Recognition of a LysM domain-containing protein by a nanobody

A glycine sits in a loop between two strands of the target, a LysM domain-containing protein, offering its backbone to a nanobody binder.

Target: MLAKIARKLKTTPELIMRMNNMSGTMLRIGDHLLVSHPDFSMIVQRKANSVVLLNHGAFFKQYHVLEAKLPGKQPAKISAKVAETMAWKDGKRVGVGSKEYLSSTRWIRLAGASGYTLYSVPDSAHPNLDQPPPPTGLGLAASDLEELSSLVKNGLAVTITD

Starting binder: QVQLVESGGGLVQAGGSLRLSCAASGSTISTGATGWYRQAPGKQRELVATIKAFDITNYADSVKGRFTISRDNAKNTVYLQMNSLKPEDTAVYYCRHAESVGLDYDDYWGQGTQVTVSS

Folding the sequences together gives this model.
């Protein structure tokens, strides 16, 4: 139900849940939902260790890159897109409708830029066993990826620069 | 209150150049998105060029290579340098500025400035 509403309104279930302080996807007759219509795009700044979201071309938020495991020689500028957001629990992919989703670890895979996955970096000395070993890409804090995954959708434009 | 004031329009011969300015007050240009639109008589308003936060620019195919959008943050002003002007560039040029408000945005328009390119 919430996934259908989000798709119809061209937003994400996670964004609706965040705006309405929901702990799950359950809706009741007569509930009032706050809905926004952002138009996000992303800039990845390799030298600044930064991921920036723009909303309608205006600055929205900046996220810090904690580590980078990038392929060798890279073009100065790459035009890419969000290919998918992924959620991991107990070493397996999980879907937005599952009970495990809200506690899942999030990644964002980019298309058009080989080796540019935004993956979660553990916040302790112990590895995060919910996710597989991270691929090449850019490591961000788990909380930042949780927020990013709620804001972006497939096809979102990504510009990668130095 | 946000105000956008366009200037720099006028009459110019084909092949000539003009520089349009969009000065903003009540809003900060550097973190927002600003664009130039134009409307010729009897036609729909069309996008010409945009400059987004972090100086990301886009241009309409019809002006690519001839027009350059830029920003002076100290003067809170966006410019459109128009070179190699053609009669078909004749239009009223409007400045549009958008700024983020939470997860939404506010959007403002200037009054327009006339550009006329004679053959």
């Amino acid at each position: 139900m919430l996934a259908k509403i989000a798709r119809k309104l061209k937003t994400t279930p996670e964004l609706i849940m965040r705006m309405n302080n929901m702990s799950g996807t359950m809706l009741r007759i007569g509930d009032h939902l706050l809905v926004s219509h952002p138009d996000f795009s992303m800039i990845v700044q390799r030298k600044a260790n930064s991921v920036v979201l723009l909303n309608h071309g205006a600055f929205f938020k900046q996220y810090h890159v904690l580590e980078a495991k990038l392929p060798g020689k890279q073009p100065a500028k790459i035009s890419a897109k969000v290919a998918e957001t992924m959620a991991w629990k107990d070493g397996k992919r999980v879907g937005v409708g599952s009970k495990e989703y809200l506690s899942s670890t999030r990644w964002i895979r980019l298309a058009g830029a080989s080796g540019y996955t935004l993956y979660s970096v553990p916040d302790s000395a112990h590895p995060n066993l919910d996710q597989p070993p991270p691929p090449t890409g850019l490591g961000l804090a788990a909380s930042d990826l949780e927020e990013l995954s709620s804001l972006v959708k497939n096809g979102l434009a990504v510009t990668i620069t130095d | 209150q946000v105000q956008l004031v366009e200037s720099g329009g006028g009459l110019v011969q084909a092949g000539g150049s003009l520089r349009l300015s969009c000065a903003a007050s009540g809003s900060t240009i550097s973190t927002g998105a600003t664009g130039w639109y134009r409307q010729a008589p009897g036609k729909q308003r069309e996008l010409v060029a945009t400059i987004k936060a972090f100086d990301i620019t886009n241009y309409a195919d019809s002006v690519k290579g001839r027009f350059t959008i830029s920003r002076d943050n100290a003067k809170n002003t966006v410019y459109l340098q128009m070179n190699s002007l053609k009669p078909e560039d004749t239009a009223v040029y409007y400045c549009r500025h958008a700024e983020s408000v939470g997860l939404d945005y506010d959007d403002y328009w200037g009054q327009g400035t006339q550009v006329t390119v004679s053959s």

That glycine is G57. The binder's CDR2 meets it and a hydrophobic strand surface of target I43, V52, L54 and F59, while CDR3 reaches target M19 and F60. All structures and binding effects here are computed rather than measured. Numbering is sequential along each chain, without an antibody scheme. Each trial modifies the baseline, the best design so far.

1. F54G changes a CDR2 residue whose ring rests on target I43, V52, L54 and F59. The predicted outcome against the baseline is a loss. The variant cannot be placed reliably, but glycine probably leaves this hydrophobic surface uncovered.

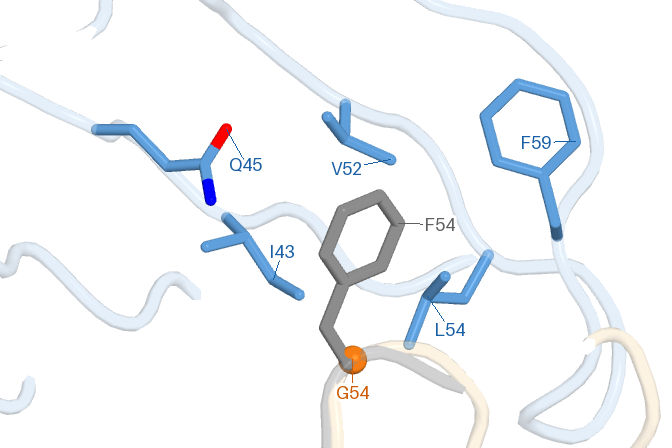
F54G overlaid on the baseline pose, with the old side chain gray, the new residue orange, and target I43, V52, L54 and F59 blue. These views use one predicted model apiece and draw its polar contacts as dashes; the description keeps to bonds found in a majority of the models.

2. A53L+F54Y+L103T alters that ring and two other contacts. Binder A53 shares a backbone hydrogen bond with target G57 and touches A58 and F59. In CDR3, L103 lies against target L15, M19 and F60, its backbone bonding to N55. Adding these changes should weaken binding. No dependable structure emerges to show which is responsible.

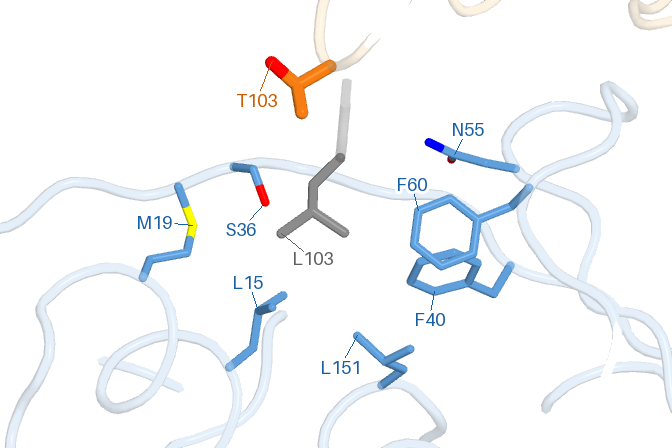
L103T overlaid on the baseline pose, near target L15, M19 and F60.

3. In T31A+G32E+Y105L, CDR1 residue T31 starts out paired with the backbone of target F59, G32 grazes target G57 and A58, and CDR3 residue Y105 leans on target H56. Binding is expected to decrease. The new contacts are uncertain, though a charged glutamate may fit poorly where glycine sat.

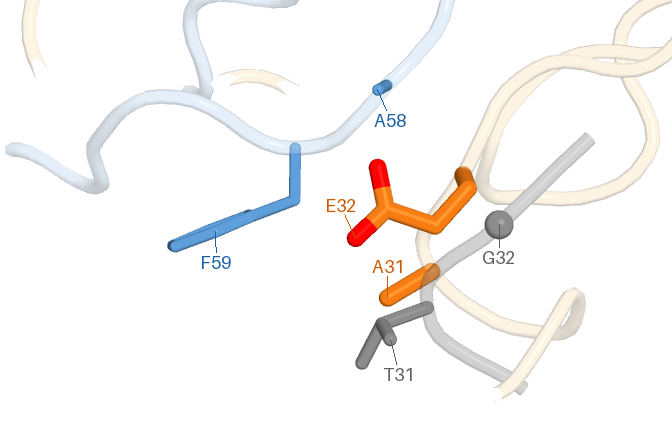
T31A+G32E beside target A58 and F59.

4. Consider K52F, at a CDR2 lysine lying against target G57. Predicted affinity is lowered. The variant's placement is unresolved; a rigid phenyl ring may suit this loop less well than a flexible, polar side chain.

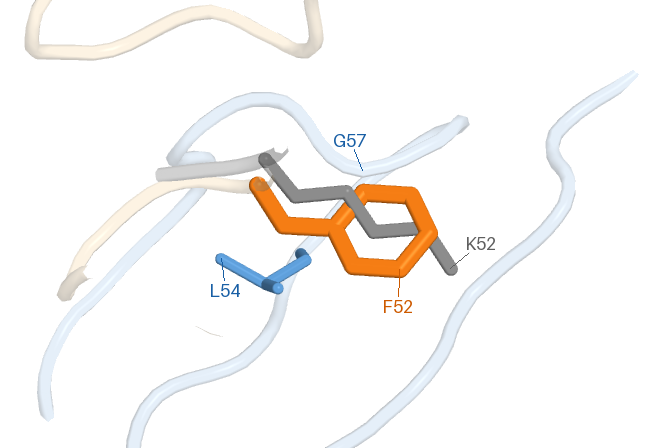
K52F beside target L54 and G57.

5. A53L alone enlarges the alanine next to target G57, A58 and F59. The computed result is a loss. Although no trustworthy arrangement is found, leucine plausibly crowds the close approach needed for the backbone hydrogen bond.

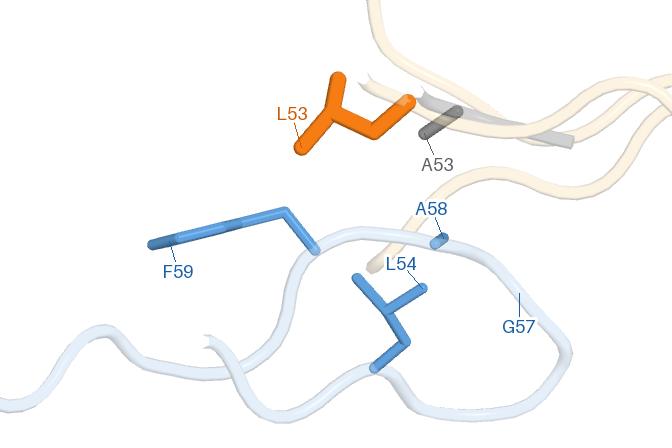
A53L among target L54, G57, A58 and F59.

6. T31Y+A53L+F54Y changes the binder's backbone partners for target F59 and G57, along with the ring on the strand surface. The combination should make binding weaker. Its contacts cannot be assigned, and since A53L is unfavorable alone, neither tyrosine can be judged.

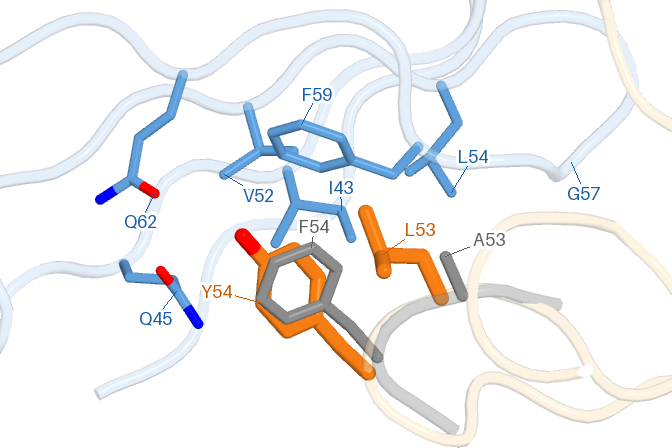
A53L+F54Y overlaid on the baseline pose, near target I43, V52, G57 and F59.

7. Y105T shortens the side chain resting on target H56. Binding is expected to increase, and this variant becomes the baseline. T105 still touches H56, while binder D104 trades its backbone hydrogen bond to target N55 for a hydrogen bond to S36. Binder A53 exchanges contact with target A58 for L54. The smaller threonine may let CDR3 settle more comfortably.

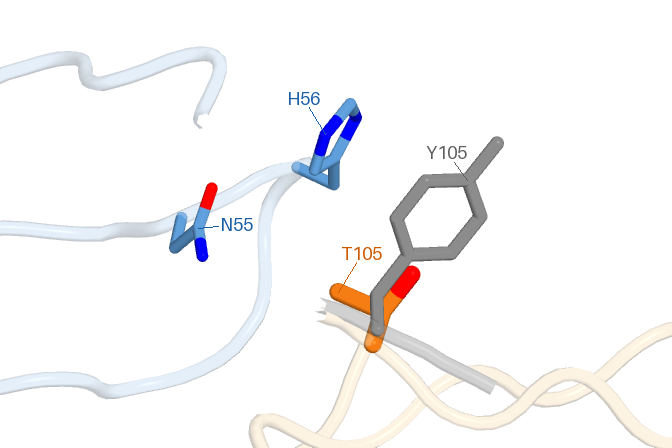
Y105T beside target N55 and H56.

8. Consider K52F with T105 in place, the lysine still meeting target G57. Modelled affinity falls below the baseline. Again there is no reliable placement, suggesting that the difficulty is local to position 52.

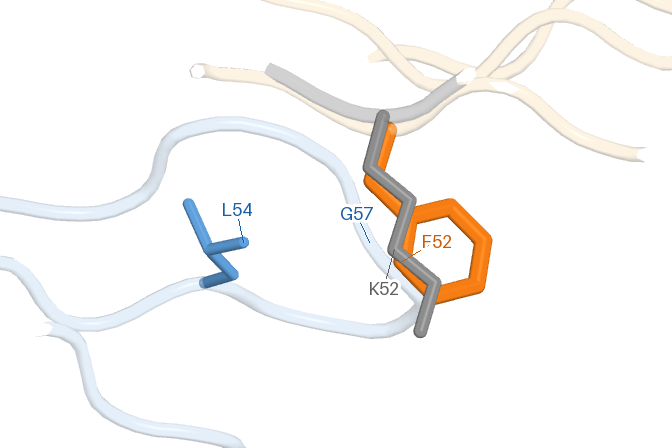
K52F near target L54 and G57.

9. L103T+D104H changes neighbors in CDR3. L103 now touches target M19, S36, F40 and F60, with backbone hydrogen bonds to S36 and N55, and D104 also bonds to S36. The predicted outcome is a large loss. The new geometry is unknown, but reduced hydrophobic contact, loss of the aspartate's bond, or both could account for it.

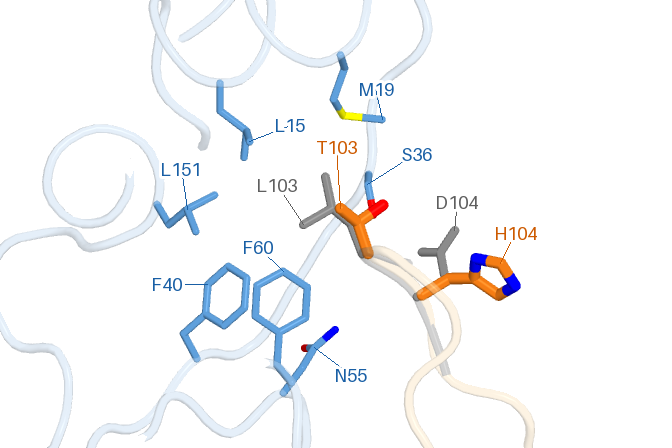
L103T+D104H overlaid on the baseline pose, near target M19, S36, F40 and F60.

10. T31P+K52F+S100G replaces the backbone partner of target F59, the lysine on target G57, and a CDR3 serine that skims target N55, A58, F59 and F60. Binding should be much weaker. No convincing complex results. K52F is already unfavorable, and proline, with its constrained backbone and missing amide hydrogen, may also disturb the F59 pairing.

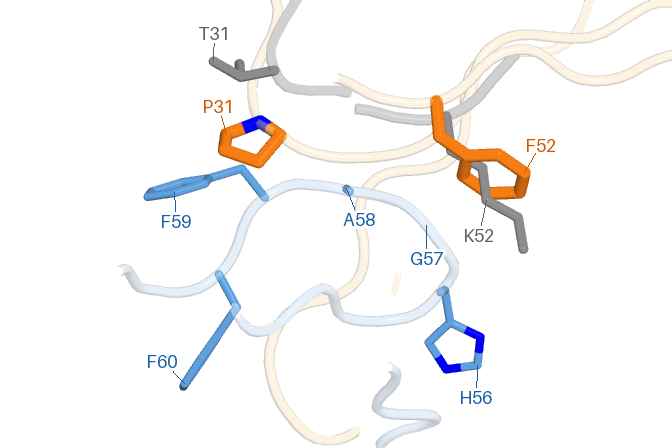
T31P+K52F overlaid on the baseline pose, along target H56 to F60.

11. K52H+L103F changes the lysine on target G57 and the leucine among target M19, S36, F40 and F60. Binding is expected to rise, and both changes join the baseline. H52 keeps the G57 contact. F103 retains the three hydrophobic partners and the N55 bond, loses S36, and reaches target helix residues M22 and L151. Fuller occupation of this hydrophobic pocket is a likely reason, although histidine's share cannot be separated.

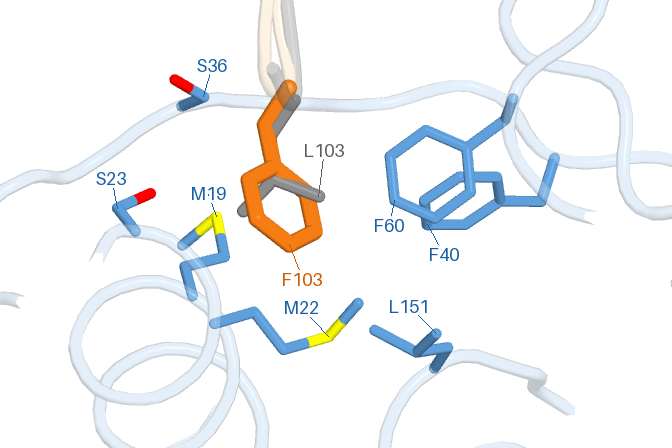
L103F among target M19, M22, F40, F60 and L151.

12. Consider A33S, which adds a hydroxyl to the CDR1 alanine against target G57. Predicted affinity is lowered. S33 keeps that contact, while binder F103 leaves target M22, touches L15 and gains a backbone bond to S36. The contacts give no clear explanation, though a polar group may be costly to bury here.

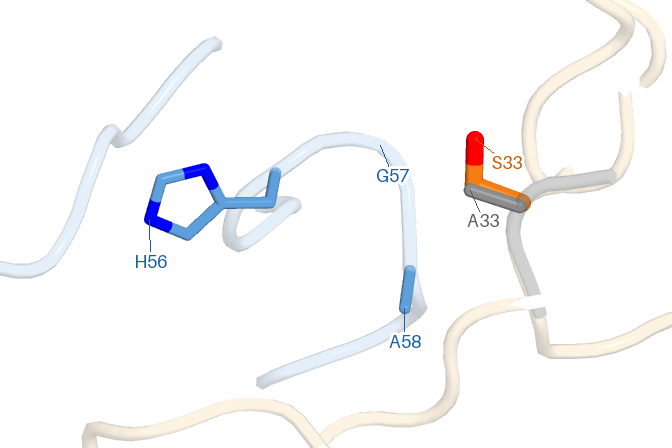
A33S beside target H56, G57 and A58.

13. F103P replaces the ring held by target M19, M22, F40, F60 and L151. The computed outcome is a heavy loss. The binder has no well-defined placement. Proline probably underfills the pocket and may distort the backbone that bonds to target N55.

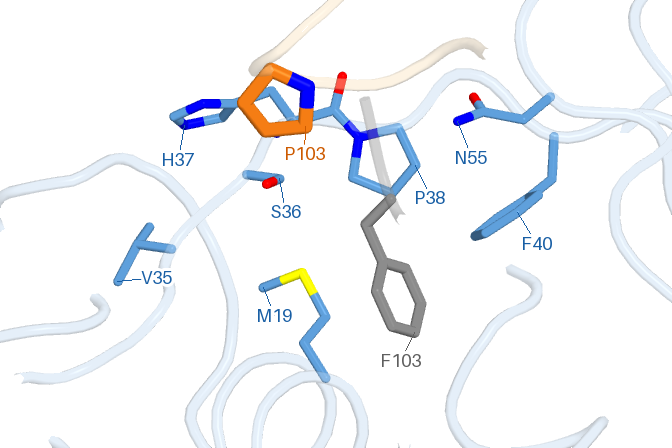
F103P overlaid on the baseline pose, near target M19, S36, F40 and N55.

14. F54L+A98I+S100A changes the ring now on target I43, Q45, V52 and L54, plus two marginal CDR3 contacts: A98 brushes target A58, and S100 brushes A58, F59 and F60. Together they should tighten binding, and all three enter the baseline. Binder L54 touches only target I43 and V52, I98 and A100 remain peripheral, and binder A53 regains target A58. These contacts do not readily explain the gain; the CDR3 changes might help by shaping their loop.

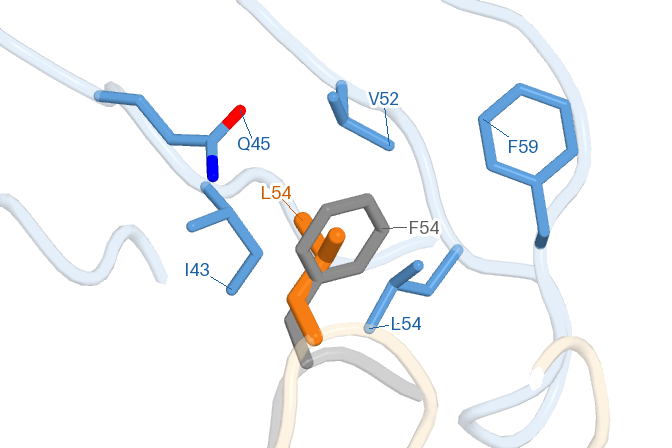
F54L against target I43, Q45, V52, L54 and F59.

15. T31W+A53L+A100I enlarges the backbone partners of target F59 and G57 and an alanine in light contact with target A58 and F59. Binding is expected to drop sharply. The new contacts are undetermined. Crowding along the target strand is plausible, with A53L the only change shown to be unfavorable alone.

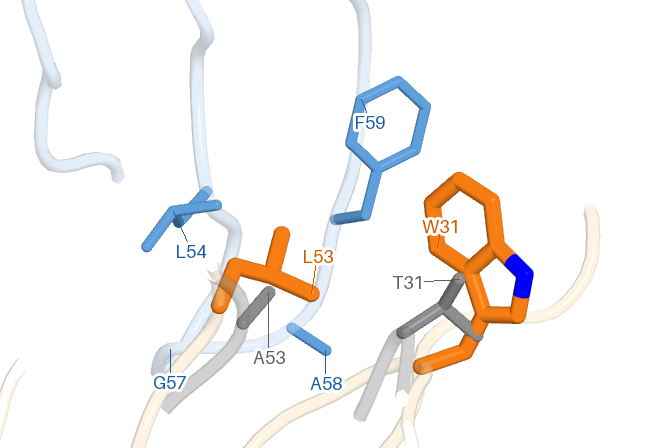
T31W+A53L overlaid on the baseline pose, near target G57, A58 and F59.

16. Consider A53Y+G102L. A53 sits against target G57, A58 and F59, while CDR3 residue G102 just reaches target N55 and F60. Modelled affinity is greatly lowered. Yet Y53 keeps the G57 bond and touches target V52, L54 and F59, and L102 stays marginal. Binder F103 shifts from target M22 toward L15 and S36. The contacts alone do not account for the loss, which may reflect strain from tyrosine's bulk or from losing glycine's flexibility.

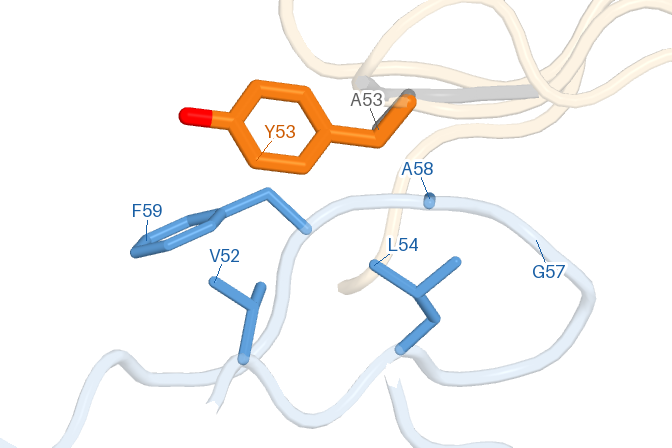
A53Y among target V52, L54, G57 and F59.

17. A33T puts a branched side chain in place of the methyl group on target G57. The predicted outcome is a large loss, even though T33 forms hydrogen bonds to the backbone of target H56, G57 and A58. Taken with the serine result, this suggests a snug site where new bonds do not repay the added bulk and the cost of burying a hydroxyl.

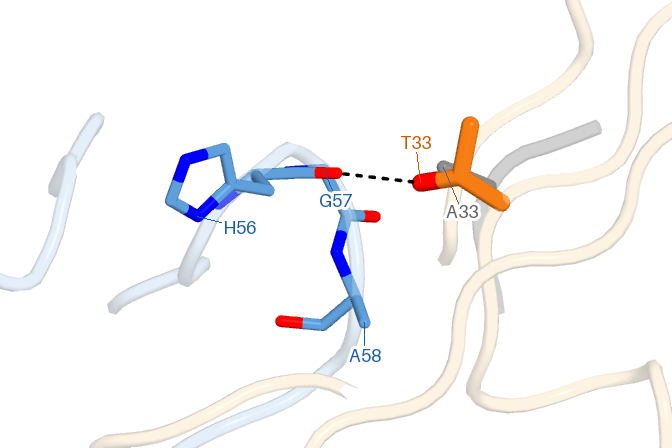
A33T beside target H56, G57 and A58.

The best design comes from trial 14 and carries K52H+F54L+A98I+S100A+L103F+Y105T. It is predicted to bind far better than the starting binder, with moderate confidence in its modelled interface.

Final binder: QVQLVESGGGLVQAGGSLRLSCAASGSTISTGATGWYRQAPGKQRELVATIHALDITNYADSVKGRFTISRDNAKNTVYLQMNSLKPEDTAVYYCRHIEAVGFDTDDYWGQGTQVTVSS

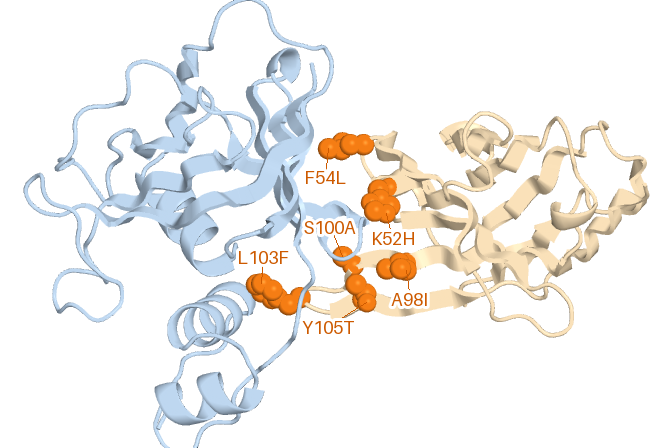
The final complex, with the target pale blue, the binder pale orange, and side chains that differ from the start as orange spheres.

The predictions favor a binder that fits closely around the target's G57 loop and covers the hydrophobic surfaces nearby. Binder T31 and A53 supply backbone hydrogen bonds to target F59 and G57, and alanine is preferred over the larger residues tried at 33 and 53. Binder positions 54 and 56 cover the strand surface around target I43 with hydrophobic side chains, here leucine and isoleucine. Position 103 suits a large hydrophobic residue, with phenylalanine reaching target M19, M22, F40, F60 and L151. Beside it, D104 bonds to target S36, and threonine at 105 is favored over tyrosine against target H56. Binder H52, L54, I98, A100 and F103 arise only in combinations, so their individual benefits remain uncertain.

The changes to avoid are serine or threonine at 33, phenylalanine at 52, leucine and probably other bulky residues at 53, glycine at 54, and proline at 103.